The target is a tetrapyrrole methylase domain-containing protein from a Nitrospirota bacterium, and the chain shown may be only one domain of it. Enzymes of this family typically add methyl groups to large ring-shaped molecules called tetrapyrroles. Every structure and every binding effect described here is a computed prediction, not a measurement, so whether any of these designs really binds is unknown.

The target chain reads: MDKITIVGCGPGSAKFMTQAGITAASQADFLIGNRRLLELVNGAKGEKIDTGVNIEKTIECIGQKRKEGKVTLLVSGDPGLFSISRQVTQKFGYKACDVIAGISSIQLAFAKLGISWDDALIISAHATDPEVDEARAGQNRKIAVLLGRDESIKWIDGFIKRIGGARGLFVCENLGLENERFFETTSEKIGALKLASRTIVLLIDKELVN

The binder is a 74-residue miniprotein, and it starts as: SESESEVDTEFLKEILYALDDASNKLEIYYYEFYGKYYPEYGDSPLFKAVVKLIEEIMEKLWDLRDEVDELLSQ

Here is the predicted structure of the unmutated complex.
Amino acid sequence: MDKITIVGCGPGSAKFMTQAGITAASQADFLIGNRRLLELVNGAKGEKIDTGVNIEKTIECIGQKRKEGKVTLLVSGDPGLFSISRQVTQKFGYKACDVIAGISSIQLAFAKLGISWDDALIISAHATDPEVDEARAGQNRKIAVLLGRDESIKWIDGFIKRIGGARGLFVCENLGLENERFFETTSEKIGALKLASRTIVLLIDKELVN
Amino acid sequence: SESESEVDTEFLKEILYALDDASNKLEIYYYEFYGKYYPEYGDSPLFKAVVKLIEEIMEKLWDLRDEVDELLSQ
């Protein structure tokens, strides 16, 4: 059987699709994903199958269709970062999958400041409040926190106060999309903000962004 | 701005952004719910009903997004 191709689509706008991703998606016999991502691929020759957000339906569809032809799964962002691709690879084995990287929101956030991020701490408060060694986290000069739920704002407000330090706080909403916002805030104000579900907050040592 | 203008396309864009944000937020809560309860309760009728409800809501939200997007493309 052919390998399952998994394509990272970036933030979900056409300009951030990679050429490798577009080519793989266009050549698939079965293109699987949610409707938002399927709409990014205009020249697909195969069948587009909207499995929505359902992990079980997605895995079942891949298993059936890969017996019939080449399967490409579309995921947002990069498959290596908080993606359904983990469940797919876990089910079928990593040797059965070919992953094409996409542009993550983390990459876009750091690009807004134009600073390196190879030494950044990445924390997800996206789906649940994370368990973080806060003493160790506070030693980092660059921290990126993924938000998502309304409850995430309470968590990050507390986290900022607990780790302390002189930090620039940058809110990155809907990066790479038409309604993108990027702005600086303060520890006093951040807890009162109403933020989009696609939000990253950067906590950056003020010496690096002064 | 012009008082004689038709429906403000900027307002339609705000509706589109709101639908997209709601869809993404619901997807986040869906994955949280699924991950927490599927291992123990994946076969329960309540779990399946909630999954089906969320999927139906997501379907409707995307249909509405497509309708607004079509209006913006005119």

The site on the target has two sides. On one, a helix offers Arg35, Arg36 and Glu39, close to Asp50 and to the stretch from Val53 to Glu56. On the other, loops and helix ends offer His126, Ala127, Gly148 to Glu151, Glu178, Asn179 and Leu195 to Arg198. The binder lays two helices across it. In helix 1, Asp20 pairs with target Arg198, Lys25 pairs with target Asp150, and several tyrosines cover the middle. In helix 2, Glu59, Asp63 and Asp66 pair with target Arg35, and Trp62 packs against it. This is the first baseline. Each mutant below is compared with the best design so far, and it helps to guess before reading on.

If you can, please tell me: with glutamate in place of Asp20, arginine in place of Glu59 and methionine in place of Asp63, does the binder become less sticky toward the target? Yes, it is predicted to be far less sticky, and the baseline stays. The model no longer settles on a placement for the binder, so there are no new contacts to read. In the baseline all three residues are acids paired with target arginines. A likely reason is charge: two of the substitutions remove an acid facing Arg35, and one of them brings in a positive charge instead.

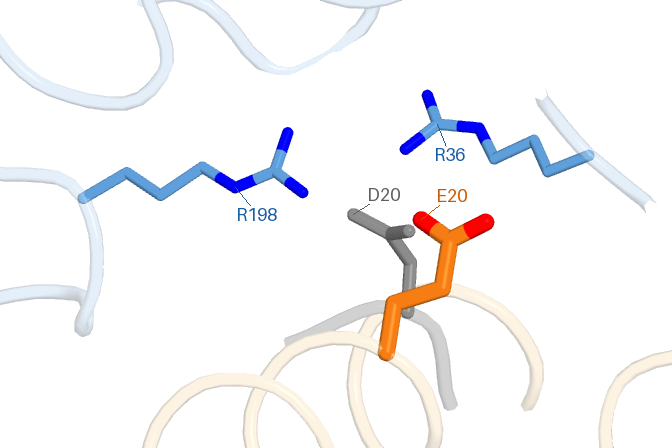
Glutamate in place of Asp20, near target Arg36 and Arg198; the old side chain is gray, the new one orange and the target's residues blue. These views use one predicted model apiece and draw its polar contacts as dashes; only those that persist from model to model count as bonds in the text.

Tell me if histidine in place of Tyr34, tyrosine in place of Trp62 and tryptophan in place of Asp66 compromise binding. They don't; predicted binding is about the same, and the baseline stays. His34, in helix 1, still packs on target Ile55 and adds a hydrogen bond to Glu56. In helix 2, Tyr62 hydrogen-bonds to Asp50 and to the backbone of Arg35, while Trp66 packs on Arg35 and Glu39. The price is the salt bridges that Asp66 and its neighbor Asp63 made with Arg35. Perhaps the new polar contacts offset the lost charge pairs.

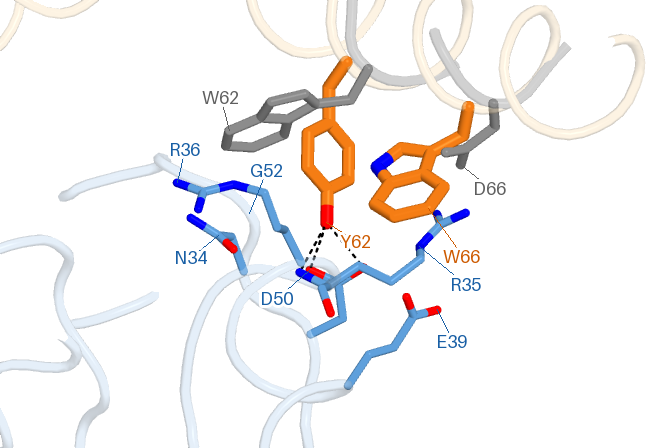
Tyrosine in place of Trp62 and tryptophan in place of Asp66, near target Asn34, Arg35, Arg36, Glu39, Asp50 and Gly52.

What do glycine in place of Asn24 and phenylalanine in place of Glu32 do to binding? Nothing notable; it is predicted to hold steady, and the baseline stays. Both positions are in helix 1. Asn24 hydrogen-bonds to target Ser197 and packs on it and on Arg198, whereas Gly24 has almost no contact left. Phe32 lies against Ala127 and Thr128, just as Glu32 does. The contacts don't show what makes up for the loss at position 24.

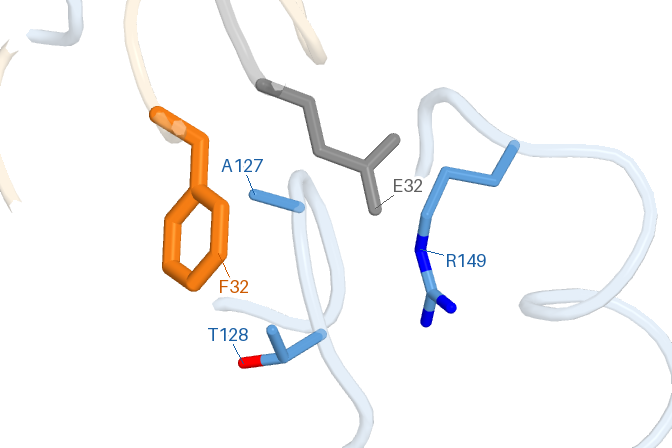
Phenylalanine in place of Glu32, near target Ala127, Thr128 and Arg149.

Is binding better after alanine in place of Glu32 and aspartate in place of Trp62, or not? Better, yes, by prediction, and both substitutions carry forward into a new baseline. Ala32 gives up most of the contact with target Ala127 and Thr128. Asp62 still packs on Arg35 and now forms a salt bridge with Arg36. A negative charge plausibly suits this arginine pair better than a neutral ring does, though the two substitutions are not tested apart.

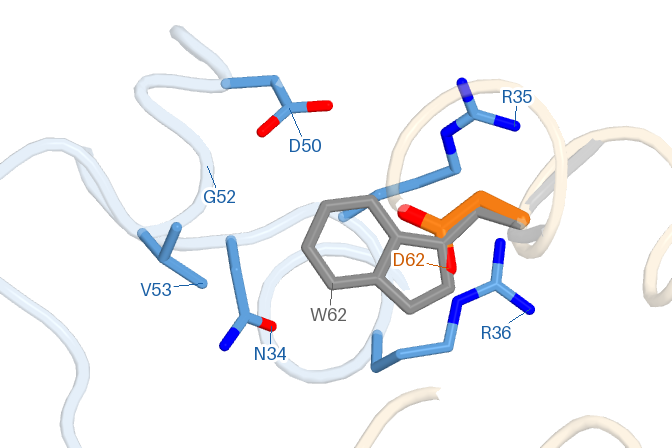
Aspartate in place of Trp62, near target Asn34, Arg35, Arg36, Asp50, Gly52 and Val53.

In terms of binding, is the mutant with proline in place of Asp20 and aspartate in place of Tyr38 an improvement or a regression over the baseline? A regression, and a large one by prediction, so the baseline stays. Both positions are in helix 1. Asp20 loses its salt bridge with target Arg198, and Tyr38 loses its hydrogen bond to Glu56, since Asp38 makes no steady contact. Proline also tends to disrupt a helix, which may add to the damage.

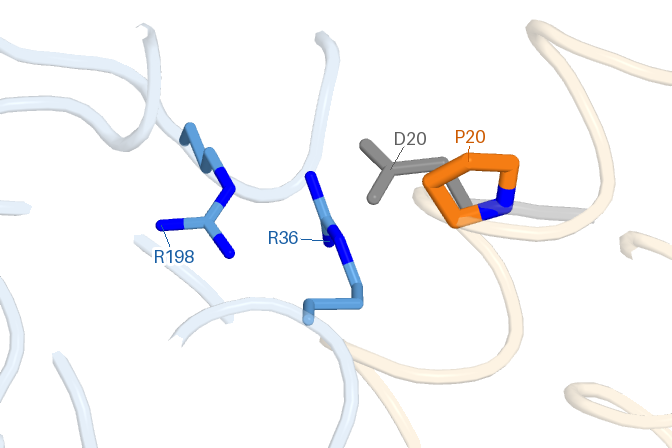
Proline in place of Asp20, near target Arg36 and Arg198.

So if I introduce tryptophan in place of Met58 and glutamate in place of Asp63, does binding go down? No, it is predicted to hold steady, and the baseline stays. Trp58, in helix 2, packs on target Val53 as Met58 does. Glu63 keeps the negative charge but hardly reaches Arg35, so a salt bridge disappears, and Asp66 loses its own with Arg36. Small packing gains by Tyr30 and Ala32 may compensate.

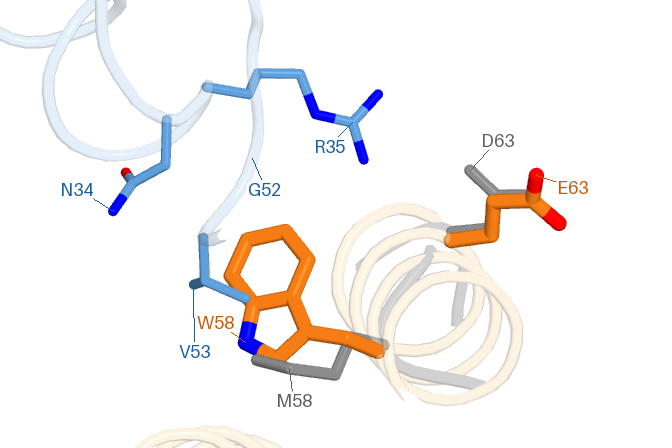
Tryptophan in place of Met58 and glutamate in place of Asp63, near target Asn34, Arg35, Gly52 and Val53.

With glutamine in place of Asn24, leucine in place of Tyr30 and glutamine in place of Asp62, does the binder become less sticky toward the target? Yes, far less sticky, the model predicts, and the baseline stays. Gln24 keeps its hydrogen bond to target Ser197. Leu30 loses Tyr30's hydrogen bond to the backbone of Ile55 and most of its packing on Val53. Gln62 still packs on Arg35 but has no salt bridge with Arg36, and Asp20 lets go of Arg198. Glutamine is close to aspartate in polarity but lacks its charge, which may be what matters here.

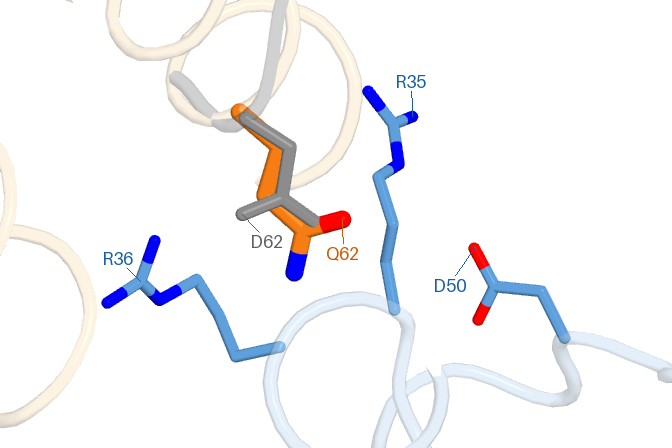
Glutamine in place of Asp62, near target Arg35, Arg36 and Asp50.

Tell me if isoleucine in place of Tyr30 and asparagine in place of Glu55 compromise binding. They don't; binding is predicted to stay about level, and so does the baseline. Ile30 still packs on target Val53 but loses the hydrogen bond to the backbone of Ile55. In helix 2, Asn55 trades a salt bridge with Lys57 for a hydrogen bond to the backbone of Val53. These gains and losses may roughly cancel.

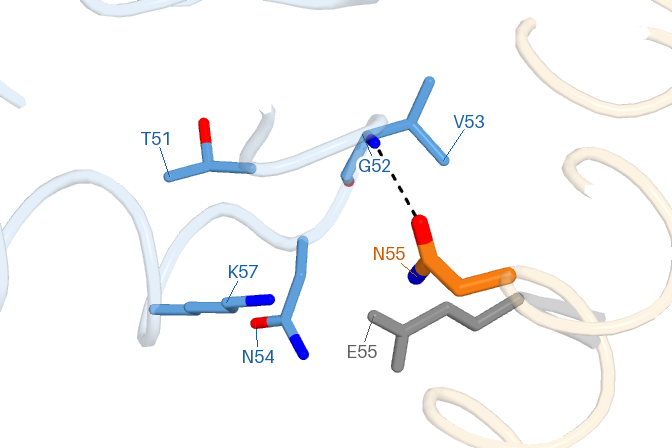
Asparagine in place of Glu55, near target Thr51, Gly52, Val53, Asn54 and Lys57.

What do proline in place of Tyr17, leucine in place of Tyr30 and histidine in place of Arg65 do to binding? They are predicted to weaken it, and the baseline stays. Pro17 still packs on target Asn179 but loses the hydrogen bond to Glu178. Leu30 again loses its hydrogen bond and nearly all its packing. His65, in helix 2, actually gains a hydrogen bond to Arg36. The likeliest cost is in helix 1, where neither new side chain can hydrogen-bond as tyrosine does.

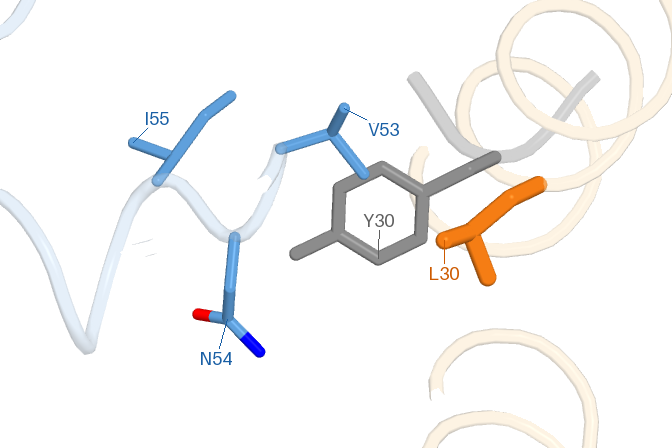
Leucine in place of Tyr30, near target Val53, Asn54 and Ile55.

Is binding better after arginine in place of Lys25 and methionine in place of Arg65, or not? Better, the prediction says, and both substitutions join the baseline. Arg25 keeps the salt bridge with target Asp150 and the packing on Ser197, and adds a hydrogen bond to the backbone of Leu195. Met65 still packs on Arg36 without placing a second positive charge beside it. Either change could help, and nothing here separates them.

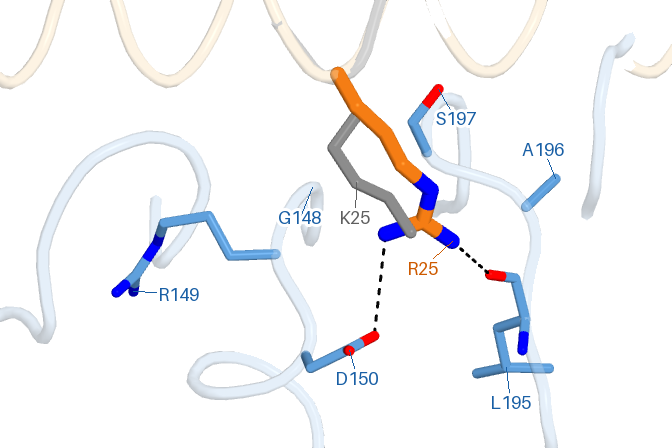
Arginine in place of Lys25, near target Gly148, Arg149, Asp150, Leu195, Ala196 and Ser197.

In terms of binding, is the mutant with valine in place of Met58, serine in place of Glu59 and glutamate in place of Asp63 an improvement or a regression? A regression, as modelled, and the baseline stays. All three positions are in helix 2. Val58 has little contact left with target Val53, Ser59 has none that lasts, and Glu63 loses the salt bridge with Arg35. Valine is shorter than methionine, so it may simply reach less far, but the three effects can't be told apart.

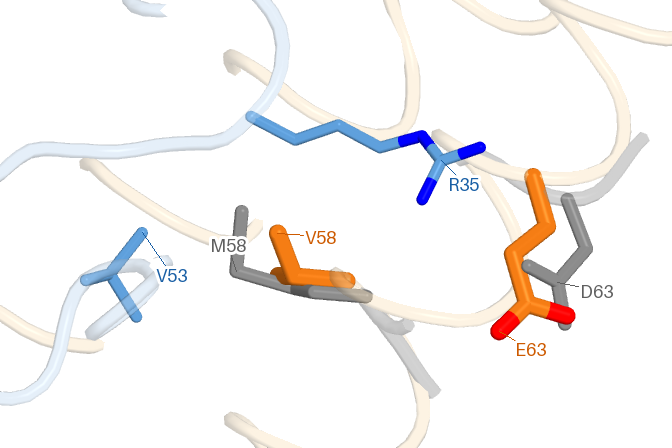
Valine in place of Met58 and glutamate in place of Asp63, near target Arg35 and Val53.

So if I introduce histidine in place of Asn24, asparagine in place of Asp43 and aspartate in place of Glu55, does binding go down? No, it is predicted to go up, and all three substitutions enter the baseline. His24 keeps the hydrogen bond to target Ser197 and the packing on Ser197 and Arg198. Position 43, in a loop, has no steady contact before or after. Asp55 keeps its contacts with Asn54 but drops a salt bridge with Lys57. The contacts don't explain the gain.

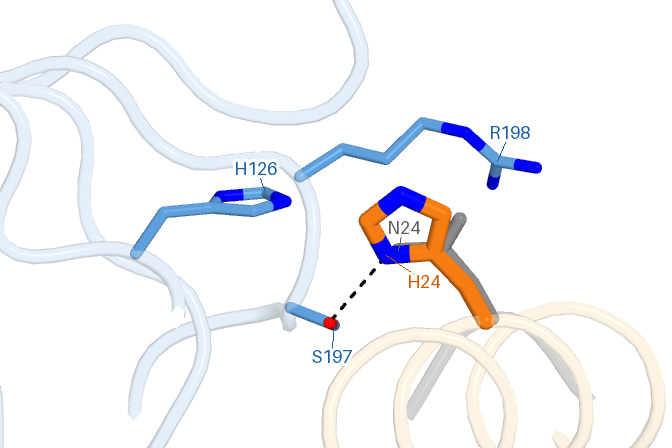
Histidine in place of Asn24, near target His126, Ser197 and Arg198.

With arginine in place of Tyr17, glutamate in place of Asp20 and alanine in place of Met58, does the binder become less sticky? Yes, less sticky by prediction, and the baseline stays. Arg17 swaps a hydrogen bond for a salt bridge with target Glu178, and Glu20 keeps the salt bridge with Arg198. Ala58, however, no longer touches Val53. The small alanine is a reasonable suspect, though not an isolated one.

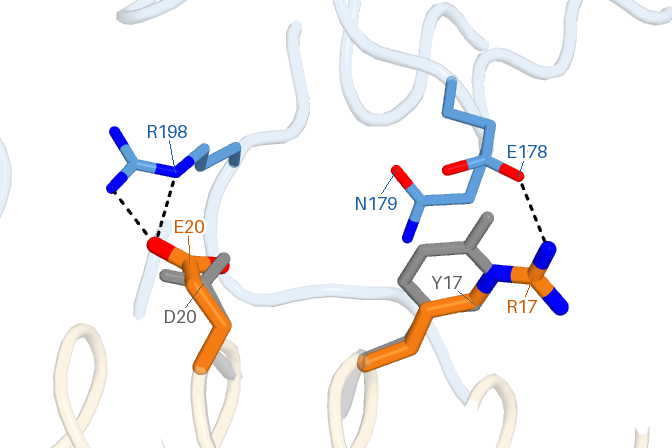
Arginine in place of Tyr17 and glutamate in place of Asp20, near target Glu178, Asn179 and Arg198.

Tell me if glutamate in place of Arg25, phenylalanine in place of Tyr34 and lysine in place of Asp62 compromise binding. Yes, predicted binding is badly compromised, and the baseline stays. Glu25 loses the salt bridge and sits near target Asp150, a like charge. Phe34 packs on Ile55 and Glu56 just as Tyr34 does. Lys62 still packs on Arg35 but loses the salt bridge with Arg36. Two reversed charges, each facing a target residue of the same sign, probably account for much of the drop.

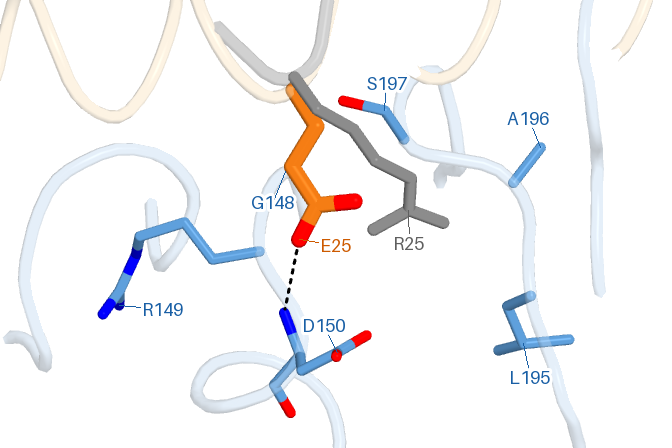
Glutamate in place of Arg25, near target Gly148, Arg149, Asp150, Leu195, Ala196 and Ser197.

What do leucine in place of Tyr30 and glutamate in place of Asp66 do to binding? They weaken it, according to the model, and the baseline stays. Leu30 keeps only its packing on target Val53, losing Asn54, Ile55 and the hydrogen bond. Glu66 holds its salt bridge with Arg35 but not the one with Arg36, and Asp62 loses Arg36 too. Keeping the charge at position 66 is apparently not enough to offset the other losses.

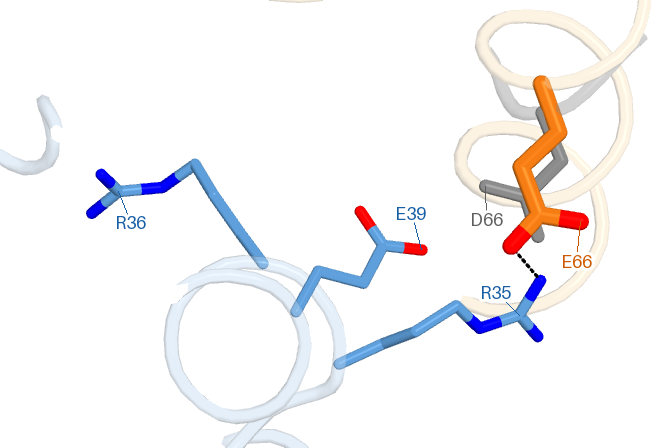
Glutamate in place of Asp66, near target Arg35, Arg36 and Glu39.

Is binding better after arginine in place of Tyr17, phenylalanine in place of Asp62 and serine in place of Asp66, or not? Not; it is predicted to be far worse, and the baseline stays. Arg17 packs on target Asn179 but this time makes no contact with Glu178. Phe62 hardly touches Arg35, and Ser66 manages only a hydrogen bond to it. Helix 2 thus loses two negative charges facing the arginines, a plausible main cause.

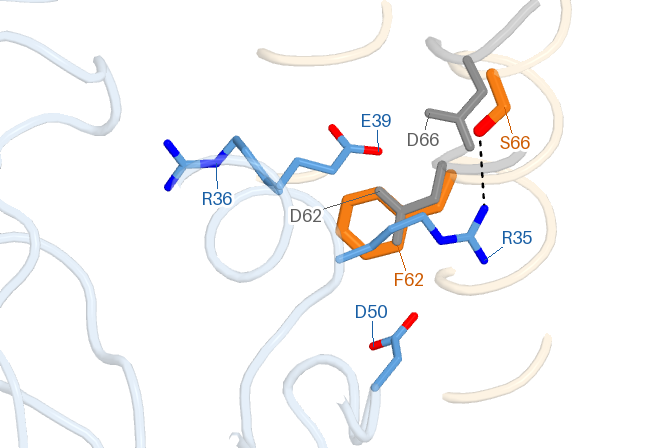
Phenylalanine in place of Asp62 and serine in place of Asp66, near target Arg35, Arg36, Glu39 and Asp50.

In terms of binding, is the mutant with lysine in place of Arg25, glutamate in place of Asp55 and tryptophan in place of Asp62 an improvement or a regression? A regression, predicted to be large, and the baseline stays. Lys25 keeps the salt bridge with target Asp150 but loses the hydrogen bond to the backbone of Leu195. Glu55 keeps Asn54 and regains Lys57. Trp62 packs broadly, on Asn34, Arg36, Gly52 and Val53, but its salt bridge is gone. More surface contact seemingly doesn't replace the charge.

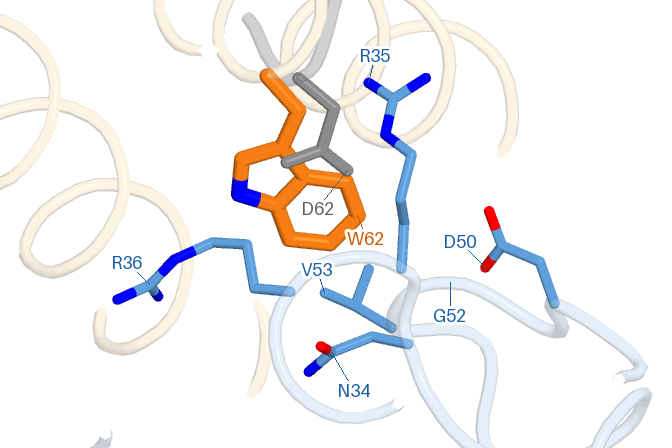
Tryptophan in place of Asp62, near target Asn34, Arg35, Arg36, Asp50, Gly52 and Val53.

So if I introduce glycine in place of Tyr34 and serine in place of Asp62, does binding go down? Yes, it is predicted to drop sharply, and the baseline stays. Gly34 has no side chain to pack on target Ile55 and Glu56, and nearby Tyr38 loses its contacts with Glu56 as well. Ser62 still packs on Arg35 but can't form a salt bridge with Arg36. Lost packing and lost charge may both contribute.

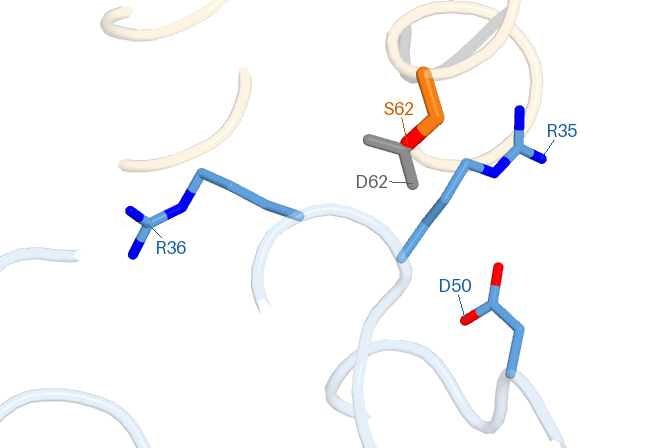
Serine in place of Asp62, near target Arg35, Arg36 and Asp50.

The best design overall is therefore the baseline set by His24, Asn43 and Asp55, which also carries Arg25, Ala32, Asp62 and Met65. It is predicted to bind far better than the starting design, and it reads: SESESEVDTEFLKEILYALDDASHRLEIYYYAFYGKYYPEYGNSPLFKAVVKLIDEIMEKLDDLMDEVDELLSQ

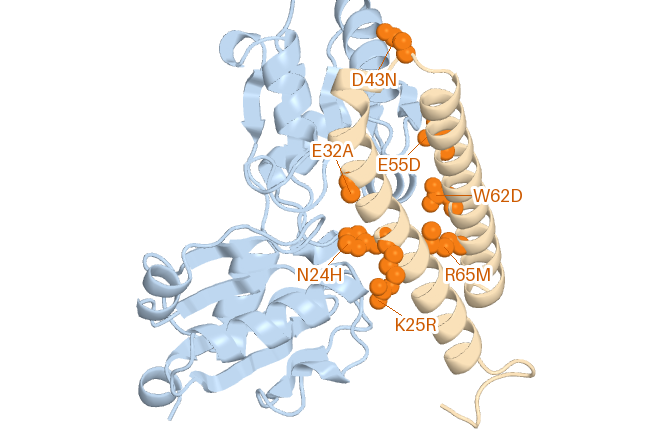
The whole final complex, with the target in pale blue, the binder in pale orange and the side chains that differ from the start as orange spheres.

What does this target want from a binder? Above all, the predictions favor negative charge in helix 2 facing Arg35 and Arg36. Aspartate at position 62 is the clearest case: glutamine, lysine, phenylalanine, tryptophan and serine each appear there in a mutant that falls far behind, though always with other substitutions. Aspartates at 63 and 66 support it. Glutamate at either place keeps the charge but loses a salt bridge, and no mutant carrying it beats its baseline.

In helix 1, the predictions favor an acid at position 20 for Arg198 and a positive charge at 25 for Asp150, with arginine in the best design. Tyrosines at 17, 30, 34 and 38 combine packing with hydrogen bonds. Leucine at 30 appears only in weaker mutants, while isoleucine at 30 and histidine at 34 each appear in one that holds level. Position 24 suits a polar side chain that reaches Ser197, but the evidence is mixed, since glycine there once cost nothing visible. At 58, a side chain long enough to pack on Val53 looks useful.

What to avoid, then, is positive charge facing the arginine pair, negative charge facing Asp150, and proline in the contacting part of helix 1. Every mutant here combines at least two substitutions, so these lessons are patterns to test one substitution at a time, not settled rules.